# Mutating a minibinder against a SnoaL-like protein

The target is a SnoaL-like domain-containing protein from a Dehalococcoidia bacterium.

Target sequence: MESAALTIVASYIERVWNRGDSSAVTEFCANPYTRHDANQIRLMSHLEQLHRVESERAAGTATDGRSLHFETLLLSGDGQDITWVWNMTGPTGTALAKSSVPKEVVGEEIRICGIEVFRVADGRISDVWNSPPMAGHWG

Starting binder sequence: SKEEKEFLEALAELANRLLKKPNEKKGINFLFRMYEAVKAYELGMEEGKEFTEEKIKKEVKELLKDVDLDEEDKKLLKIIADYVIKKISS

Modelled complex:
Amino acid sequence: MESAALTIVASYIERVWNRGDSSAVTEFCANPYTRHDANQIRLMSHLEQLHRVESERAAGTATDGRSLHFETLLLSGDGQDITWVWNMTGPTGTALAKSSVPKEVVGEEIRICGIEVFRVADGRISDVWNSPPMAGHWG
Amino acid sequence: SKEEKEFLEALAELANRLLKKPNEKKGINFLFRMYEAVKAYELGMEEGKEFTEEKIKKEVKELLKDVDLDEEDKKLLKIIADYVIKKISS
């Protein structure tokens, strides 16, 4: 159970977010799943999840194809709940770089960090708790 | 830093433990506020000014009142709170 949940979350991060295989959300995530933001709880279908991933990745991808990349600092859990602490690097000159999302600009890169907790139920991510992203990197 | 890594590890472990309890939203929100306190201070953000030692201690007291924490939970909580207080007091 514990190793299976870690593997699911690690694979989701790598395939969907780092490799841009957006349709893999239907493999890793429940339909629907629940996002727990600070002020809002949203129940999202696979279609909504796919649209979210595609939109966010497009916003973080430069015209030459360079894209955002998540480095995992900590991925750990006991049972079905997996905490992910991450640093994100992305190119400047993107919609994300021009947006109001907190970011640190270092040369031609943007740097953002965050923390999320994933719940895995029945072999699929059923819930995500996330904090707003913050500028810069840990460590 | 080694202290920063220990802080993040304690956050992750306590998050796991709090999600297994009633009132998990309050527990998780507390942890995310501790995470935010450190980053806001490091960045010199205006929001960082609201995080004082007195406020951190008050939030810890409220968590202890609202969530039934065992001794291991309290050990992790102390690691987290001490790091935040040290950071914002430096």
């Amino acid at each position: 159970m514990e190793s299976a949940a870690l593997t699911i979350v690690a694979s989701y991060i790598e395939r969907v977010w780092n490799r841009g295989d957006s349709s893999a959300v239907t493999e890793f995530c429940a339909n629907p799943y629940t996002r727990h933001d600070a002020n809002q709880i949203r129940l999202m279908s696979h279609l909504e999840q796919l649209h979210r991933v595609e939109s966010e990745r497009a916003a973080g991808t430069a015209t030459d194809g360079r894209s955002l990349h998540f480095e995992t600092l900590l991925l750990s859990g006991d049972g079905q709940d997996i905490t992910w602490v991450w640093n994100m690097t992305g190119p400047t000159g993107t919609a994300l770089a021009k947006s109001s999302v907190p970011k640190e600009v270092v040369g031609e890169e943007i740097r953002i960090c965050g923390i999320e907790v994933f719940r895995v139920a029945d072999g699929r991510i059923s819930d995500v708790w996330n904090s707003p992203p913050m500028a810069g990197h840990w460590g | 830093s080694k202290e920063e890594k220990e802080f993040l590890e304690a956050l992750a472990e306590l998050a796991n433990r709090l999600l297994k309890k009633p009132n998990e939203k309050k527990g998780i929100n507390f942890l995310f506020r501790m995470y935010e306190a450190v980053k806001a201070y490091e960045l010199g953000m205006e929001e960082g000014k609201e995080f004082t030692e007195e406020k951190i201690k008050k939030e810890v007291k409220e968590l202890l009142k609202d969530v039934d924490l065992d001794e291991e939970d309290k050990k992790l909580l102390k690691i987290i709170a001490d790091y935040v207080i040290k950071k914002i007091s430096s």

All structures here are modelled, so every effect on binding is a prediction, not a measurement.

## 1. Tyr35→Phe

Tyr35, in the binder's second helix, lies against target Gly114, Ile115 and Trp138, hydrogen bonding to Trp138 and the Gly114 backbone. Is Tyr35→Phe predicted to strengthen or weaken binding?

Result: Predicted to strengthen it greatly. Phe loses the hydrogen bonds but keeps those neighbours and adds target Cys113. This largely nonpolar site probably suits a ring with no hydroxyl to bury. The mutant becomes the parent sequence.

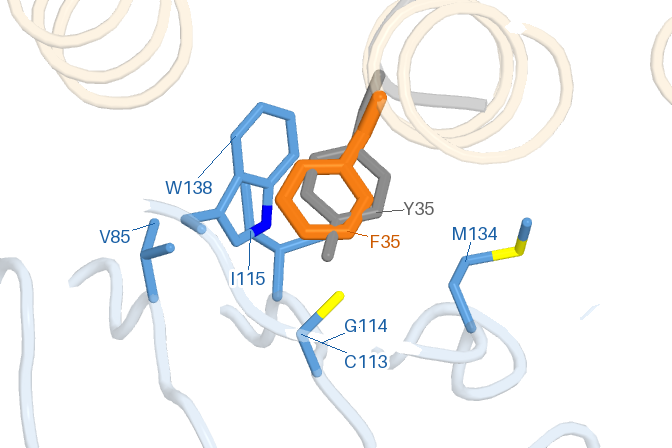
Tyr35→Phe near target Cys113, Gly114, Ile115 and Trp138, with the old side chain gray, the new one orange and target residues blue. These views use one predicted model apiece and draw its polar contacts as dashes; some don't hold up in repeat predictions, and the text doesn't count them.

## 2. Ala12→Val

Ala12, in the binder's first helix, touches target Thr83. With Ala12→Val, is predicted binding stronger or weaker?

Result: Weaker. Val also reaches target Leu74, but binder Leu8 loses target Val85 and nearby hydrogen bonds rearrange. The extra bulk may nudge the helix out of place.

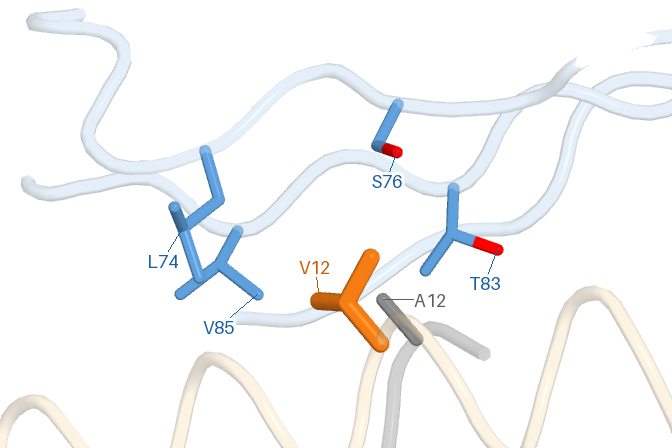
Ala12→Val with target Leu74, Ser76, Thr83 and Val85.

## 3. Glu24→Phe

Glu24, in the second helix, only grazes target Trp129. What's the predicted verdict on Glu24→Phe?

Result: Indifferent, with no real change. Phe settles against Trp129 while binder Ile28 loses it, so one contact seems to replace another. The parent sequence stays.

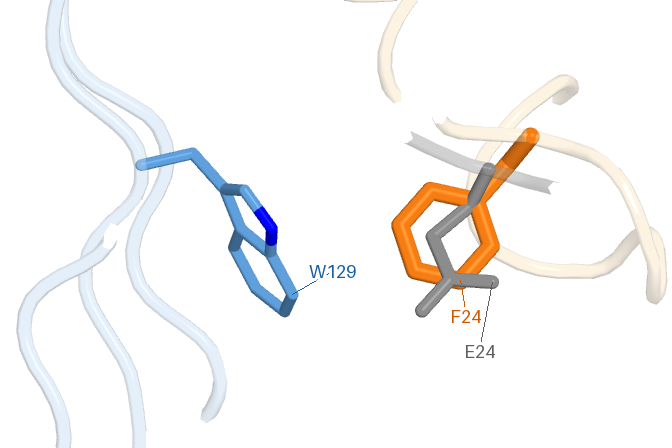
Glu24→Phe beside target Trp129.

## 4. Phe7→Ala and Leu11→Asp

In the first helix, Phe7 rests on target Trp138 and Leu11 brushes target Ile115. Should Phe7→Ala with Leu11→Asp strengthen or weaken binding?

Result: Predicted to weaken it sharply. Ala7 makes no lasting contact, and Asp11 only skims target Thr83 and Ile115. Losing a ring and placing a charge in greasy surroundings could both hurt; their effects can't be separated.

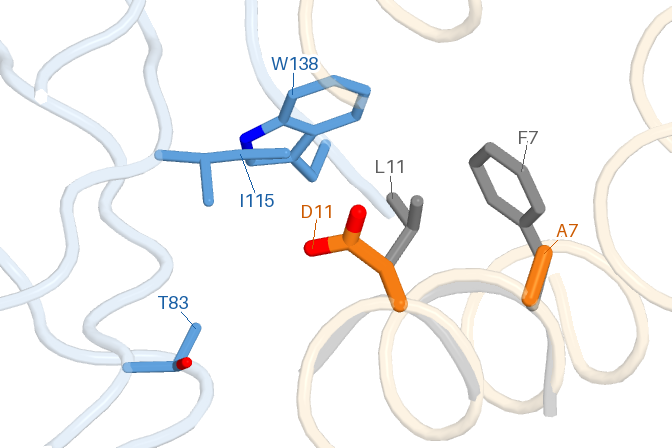
Phe7→Ala and Leu11→Asp with target Thr83, Ile115 and Trp138.

## 5. Met45→Lys

Met45, in a binder loop, touches target Met134. Does Met45→Lys make modelled binding stronger or weaker?

Result: Neither; about equal. Lys has no stable target contact, while binder Lys39 picks up target Gly136. The loop contact looks dispensable, and the parent sequence is unchanged.

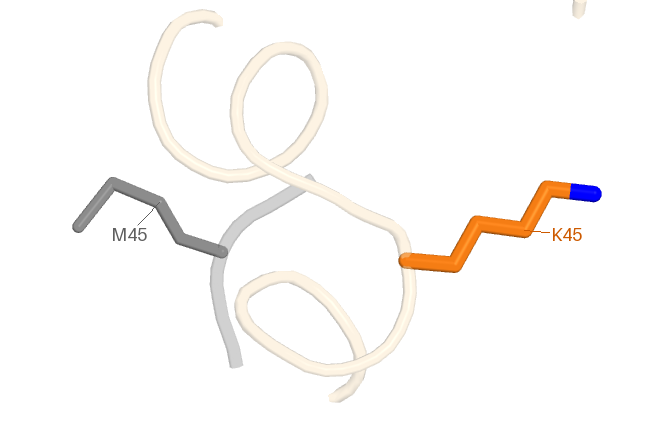
Met45→Lys, with the old binder overlaid on the new pose and no target residue near enough to draw.

## 6. Leu19→Trp

Leu19, in the first helix, nestles against target Asp81, Val117 and Trp129, and its backbone hydrogen bonds to target Arg119. How does Leu19→Trp fare in the predictions?

Result: Unfavorably, with much weaker binding. Trp hydrogen bonds to Asp81 and leans on Arg119, but gives up Val117, Trp129 and the backbone bond. It is probably too large for this nonpolar niche.

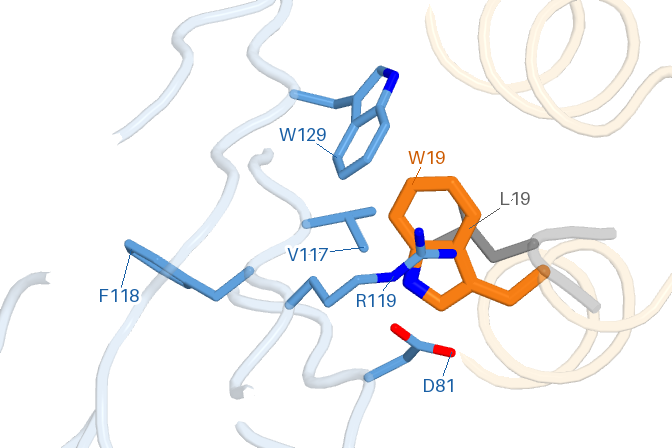
Leu19→Trp among target Asp81, Val117, Arg119 and Trp129.

## 7. Phe35→Asp

Phe35 covers target Cys113, Gly114, Ile115 and Trp138. Is Phe35→Asp expected to strengthen or weaken binding?

Result: Expected to weaken it greatly. Asp loses Cys113 and Gly114 and sits among target Ile115, Met134 and Trp138. Burying a carboxylate there, with no countercharge, is likely costly.

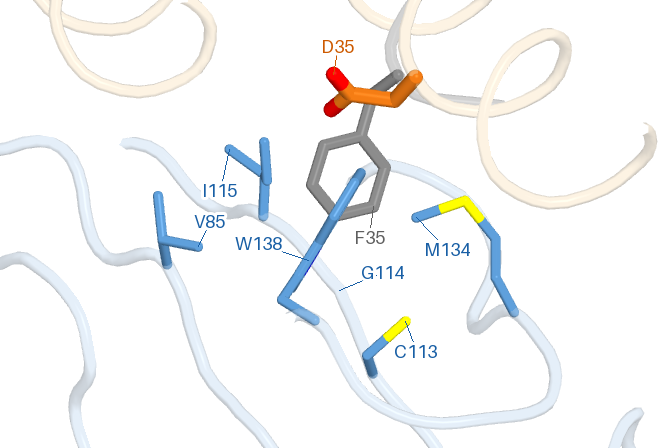
Phe35→Asp near target Cys113, Gly114, Ile115, Met134 and Trp138.

## 8. Ala12→Gln

Ala12's methyl group meets target Thr83. Pick the word for predicted binding after Ala12→Gln: stronger or weaker?

Result: Weaker, by a wide margin. Gln touches target Leu74, Ser76 and Thr83 but forms no hydrogen bond. As with Val, added contacts bring no benefit, suggesting that space is tight.

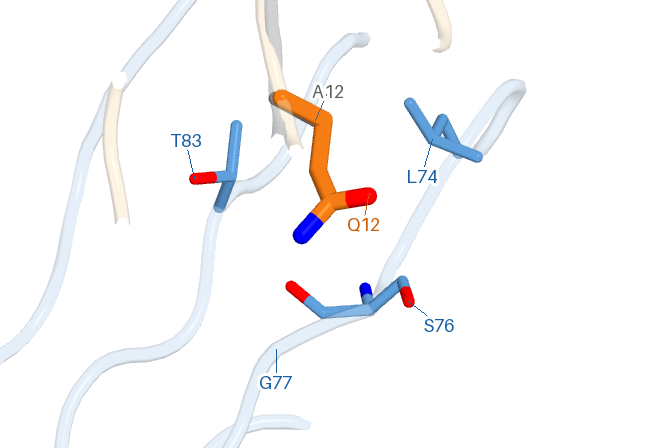
Ala12→Gln with target Leu74, Ser76, Gly77 and Thr83.

## 9. Leu8→Ile

Leu8, in the first helix, contacts target Val85 and Trp138. What's the computed verdict on Leu8→Ile?

Result: Unfavorable, with weaker binding. Ile keeps both and adds target Leu74, which binder Glu9 loses. The contacts don't explain the drop, though Ile's branching near the backbone may suit the helix less.

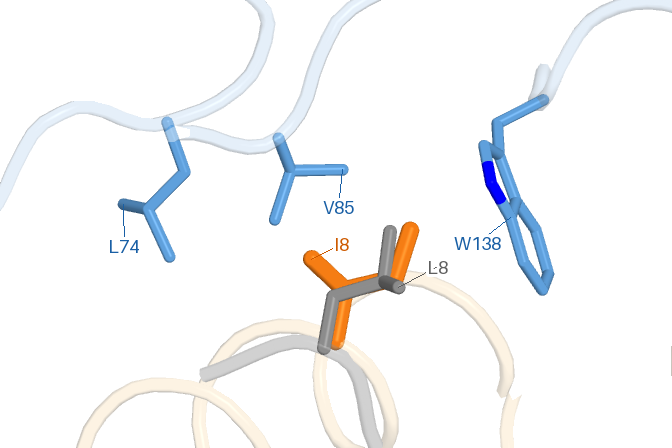
Leu8→Ile with target Leu74, Val85 and Trp138.

## 10. Leu43→Phe

Leu43, late in the second helix, touches target Ala135. Is Leu43→Phe predicted to strengthen or weaken binding?

Result: Predicted to strengthen it. The ring spans target Glu104, Ala135 and Gly136, and binder Met45 gains target Pro102. This edge of the interface apparently has room for a broad side chain. The mutant is the new parent sequence.

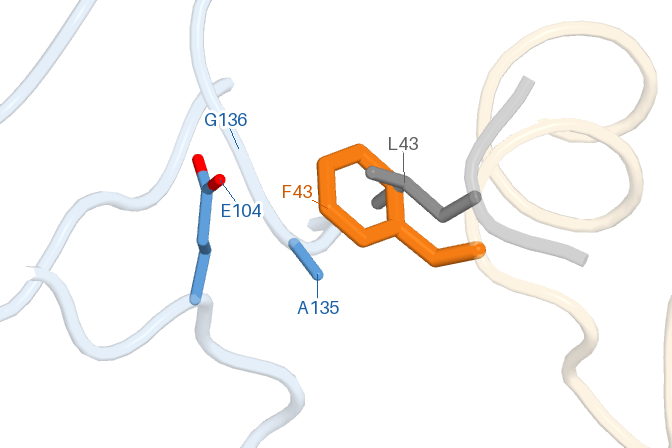
Leu43→Phe beside target Glu104, Ala135 and Gly136.

## 11. Ala40→Gly

Ala40, in the second helix, has only marginal contact with target Met134. Is modelled binding stronger or weaker with Ala40→Gly?

Result: Neither; about equal. Gly is just as peripheral, so the methyl probably contributes little. The mutation isn't kept.

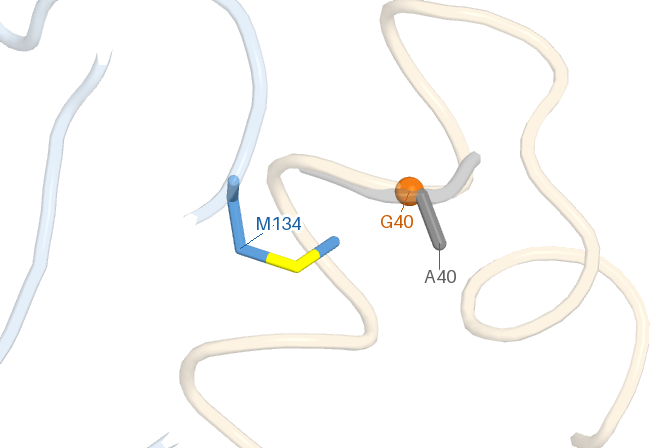
Ala40→Gly near target Met134.

## 12. Ala12→Tyr and Glu36→Gln

Ala12 now touches target Leu74 and Thr83. Glu36, in the second helix, hydrogen bonds to target Ser131 and contacts Met134. What's the predicted verdict on Ala12→Tyr with Glu36→Gln?

Result: Unfavorable, with far weaker binding. Tyr adds target Ser76, while Gln trades Ser131 for Pro132. Binder Asn16 and Leu19 lose hydrogen bonds to target Asp81 and Arg119. Crowding at position 12 would fit the earlier mutants, but neither mutation is isolated.

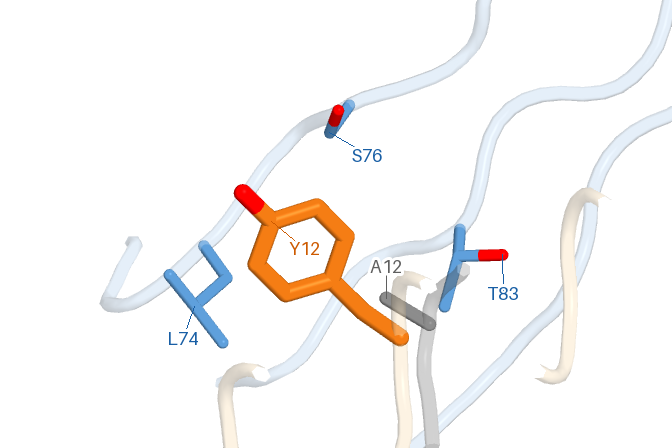
Ala12→Tyr with target Leu74, Ser76 and Thr83.

## 13. Asn16→Ser and Phe32→Leu

Asn16, in the first helix, hydrogen bonds to the backbone of target Asp81. Phe32, in the second, spreads over target Ile115, Val117 and Trp129 through Ser131. Should Asn16→Ser with Phe32→Leu strengthen or weaken binding?

Result: Predicted to weaken it greatly. Ser loses the hydrogen bond, and Leu retains only target Asn130 and Ser131. Both side chains seem too short, and either could drive the loss.

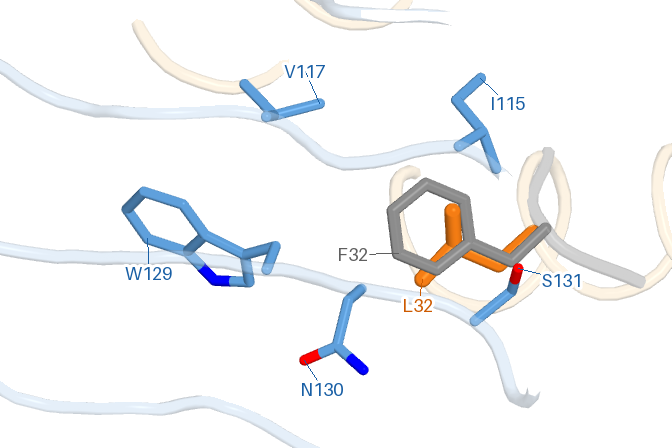
Phe32→Leu with target Ile115, Val117, Trp129, Asn130 and Ser131.

## 14. Glu4→Arg

Glu4, early in the first helix, lies against target Trp138 and hydrogen bonds to the Gly139 backbone. With Glu4→Arg, is expected binding stronger or weaker?

Result: Much weaker. Arg keeps Trp138 but loses the bond, and binder Phe7, Glu9 and Leu11 lose target contacts too. Glu probably anchors this end of the helix by accepting a hydrogen bond, which Arg's side chain cannot do.

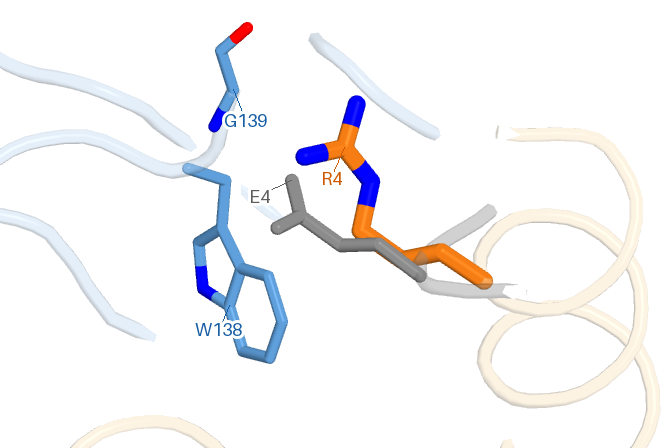
Glu4→Arg beside target Trp138 and Gly139.

## 15. Glu36→Lys

Glu36 hydrogen bonds to target Ser131 and touches Met134. How do the predictions judge Glu36→Lys?

Result: Indifferent, with no real change. Lys keeps only Met134, suggesting that neither the hydrogen bond nor the negative charge matters much. The parent sequence stands.

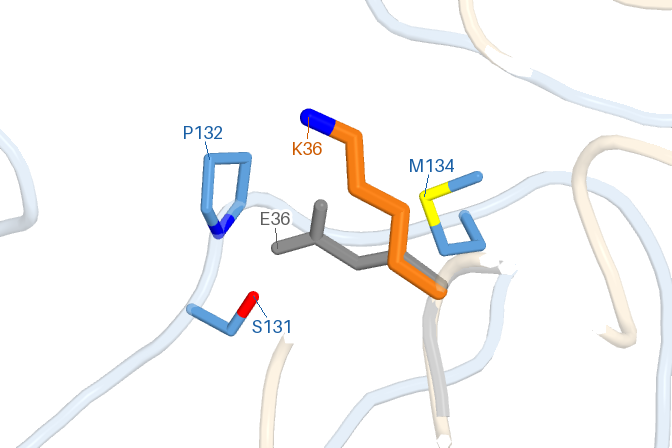
Glu36→Lys with target Ser131, Pro132 and Met134.

## 16. Phe35→Leu

In the parent sequence, Phe35 meets target Cys113, Gly114, Ile115, Met134 and Trp138. Is Phe35→Leu predicted to strengthen or weaken binding?

Result: Predicted to weaken it. Leu no longer reaches Cys113 or Gly114, and several first-helix contacts fade. A poorer fit may contribute, though lost contacts need not be the whole explanation.

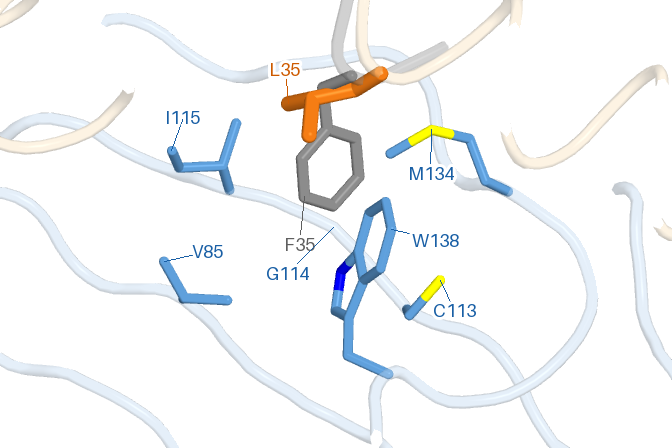
Phe35→Leu among target Cys113, Gly114, Ile115, Met134 and Trp138.

## 17. Glu9→Arg

Glu9, in the first helix, rests against target Leu74. Is computed binding stronger or weaker after Glu9→Arg?

Result: Neither; about equal. Arg touches Leu74 too, so the contact probably depends on the carbon chain rather than the charge. The parent sequence keeps Glu.

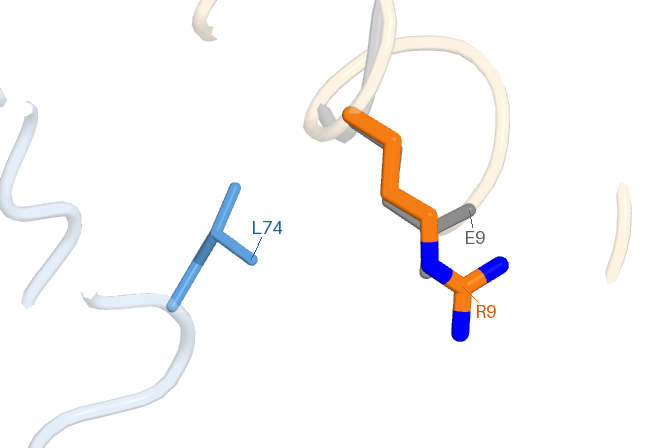
Glu9→Arg beside target Leu74.

## 18. Leu19→Val and Phe35→Asn

Leu19 contacts target Asp81, Val117, Arg119 and Trp129, while Phe35 bridges target Cys113–Ile115, Met134 and Trp138. What's the predicted verdict on Leu19→Val with Phe35→Asn?

Result: Indifferent, with no real change. Val preserves Leu's contacts, but Asn retains only Trp138. A new salt bridge from binder Lys20 to target Asp81 might compensate, yet the contacts don't really explain this tolerance. Neither mutation is kept.

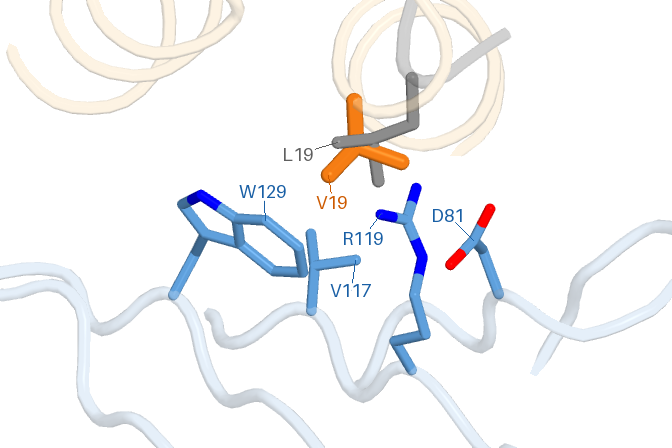
Leu19→Val with target Asp81, Val117, Arg119 and Trp129.

## 19. Leu19→Met and Glu36→Met

Leu19 sits against target Asp81, Val117 and Trp129, with a backbone hydrogen bond to Arg119. Glu36 engages target Ser131 and Met134. Should Leu19→Met with Glu36→Met strengthen or weaken binding?

Result: Predicted to strengthen it. Both hydrogen bonds go, but Met19 keeps its other neighbours and Met36 lies against target Pro132 and Met134. Flexible nonpolar chains plausibly suit both sites, though neither mutation can take the credit alone. Both are carried forward.

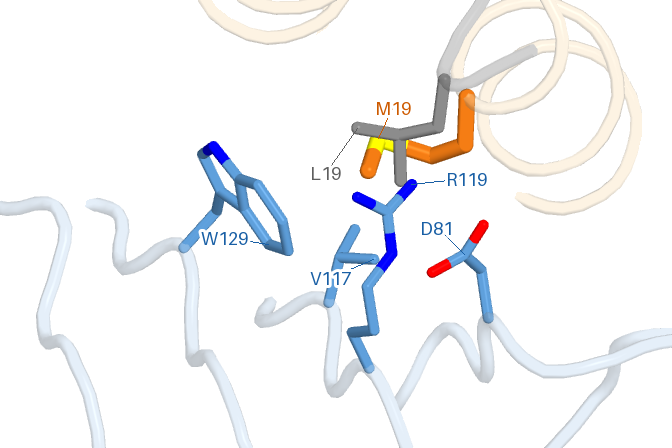
Leu19→Met with target Asp81, Val117, Arg119 and Trp129.

## What this target wants

The best design combines Tyr35→Phe, Leu43→Phe, Leu19→Met and Glu36→Met, and is predicted to bind far better than the start.

Final binder sequence: SKEEKEFLEALAELANRLMKKPNEKKGINFLFRMFMAVKAYEFGMEEGKEFTEEKIKKEVKELLKDVDLDEEDKKLLKIIADYVIKKISS

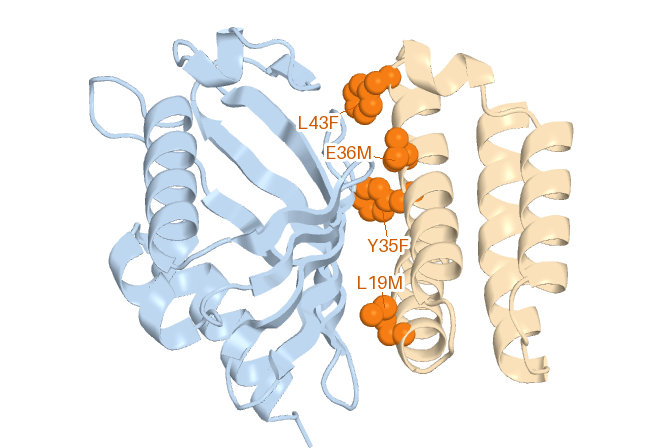
The final complex, with the target pale blue, the binder pale orange and side chains that differ from the start as orange spheres.

The predictions favor nonpolar coverage of the target's strands and its Met134–Trp138 loop. On the binder, that means Phe35 by target Ile115 and Trp138, Phe43 over target Ala135, and Leu8 against Trp138. Position 35 prefers Phe to Tyr, Leu or Asp, although Asn is tolerated alongside Val19. Paired mutants also support keeping Phe7, Leu11, Asn16 and Phe32, and using Met at 19 and 36.

They further favor Glu4, hydrogen bonded to target Gly139, and a small Ala12 facing target Thr83. Binder positions 9, 24, 40 and 45 tolerate the changes tried. The things to avoid are bulk at 12, Trp at 19, Arg at 4 and buried charge at 35.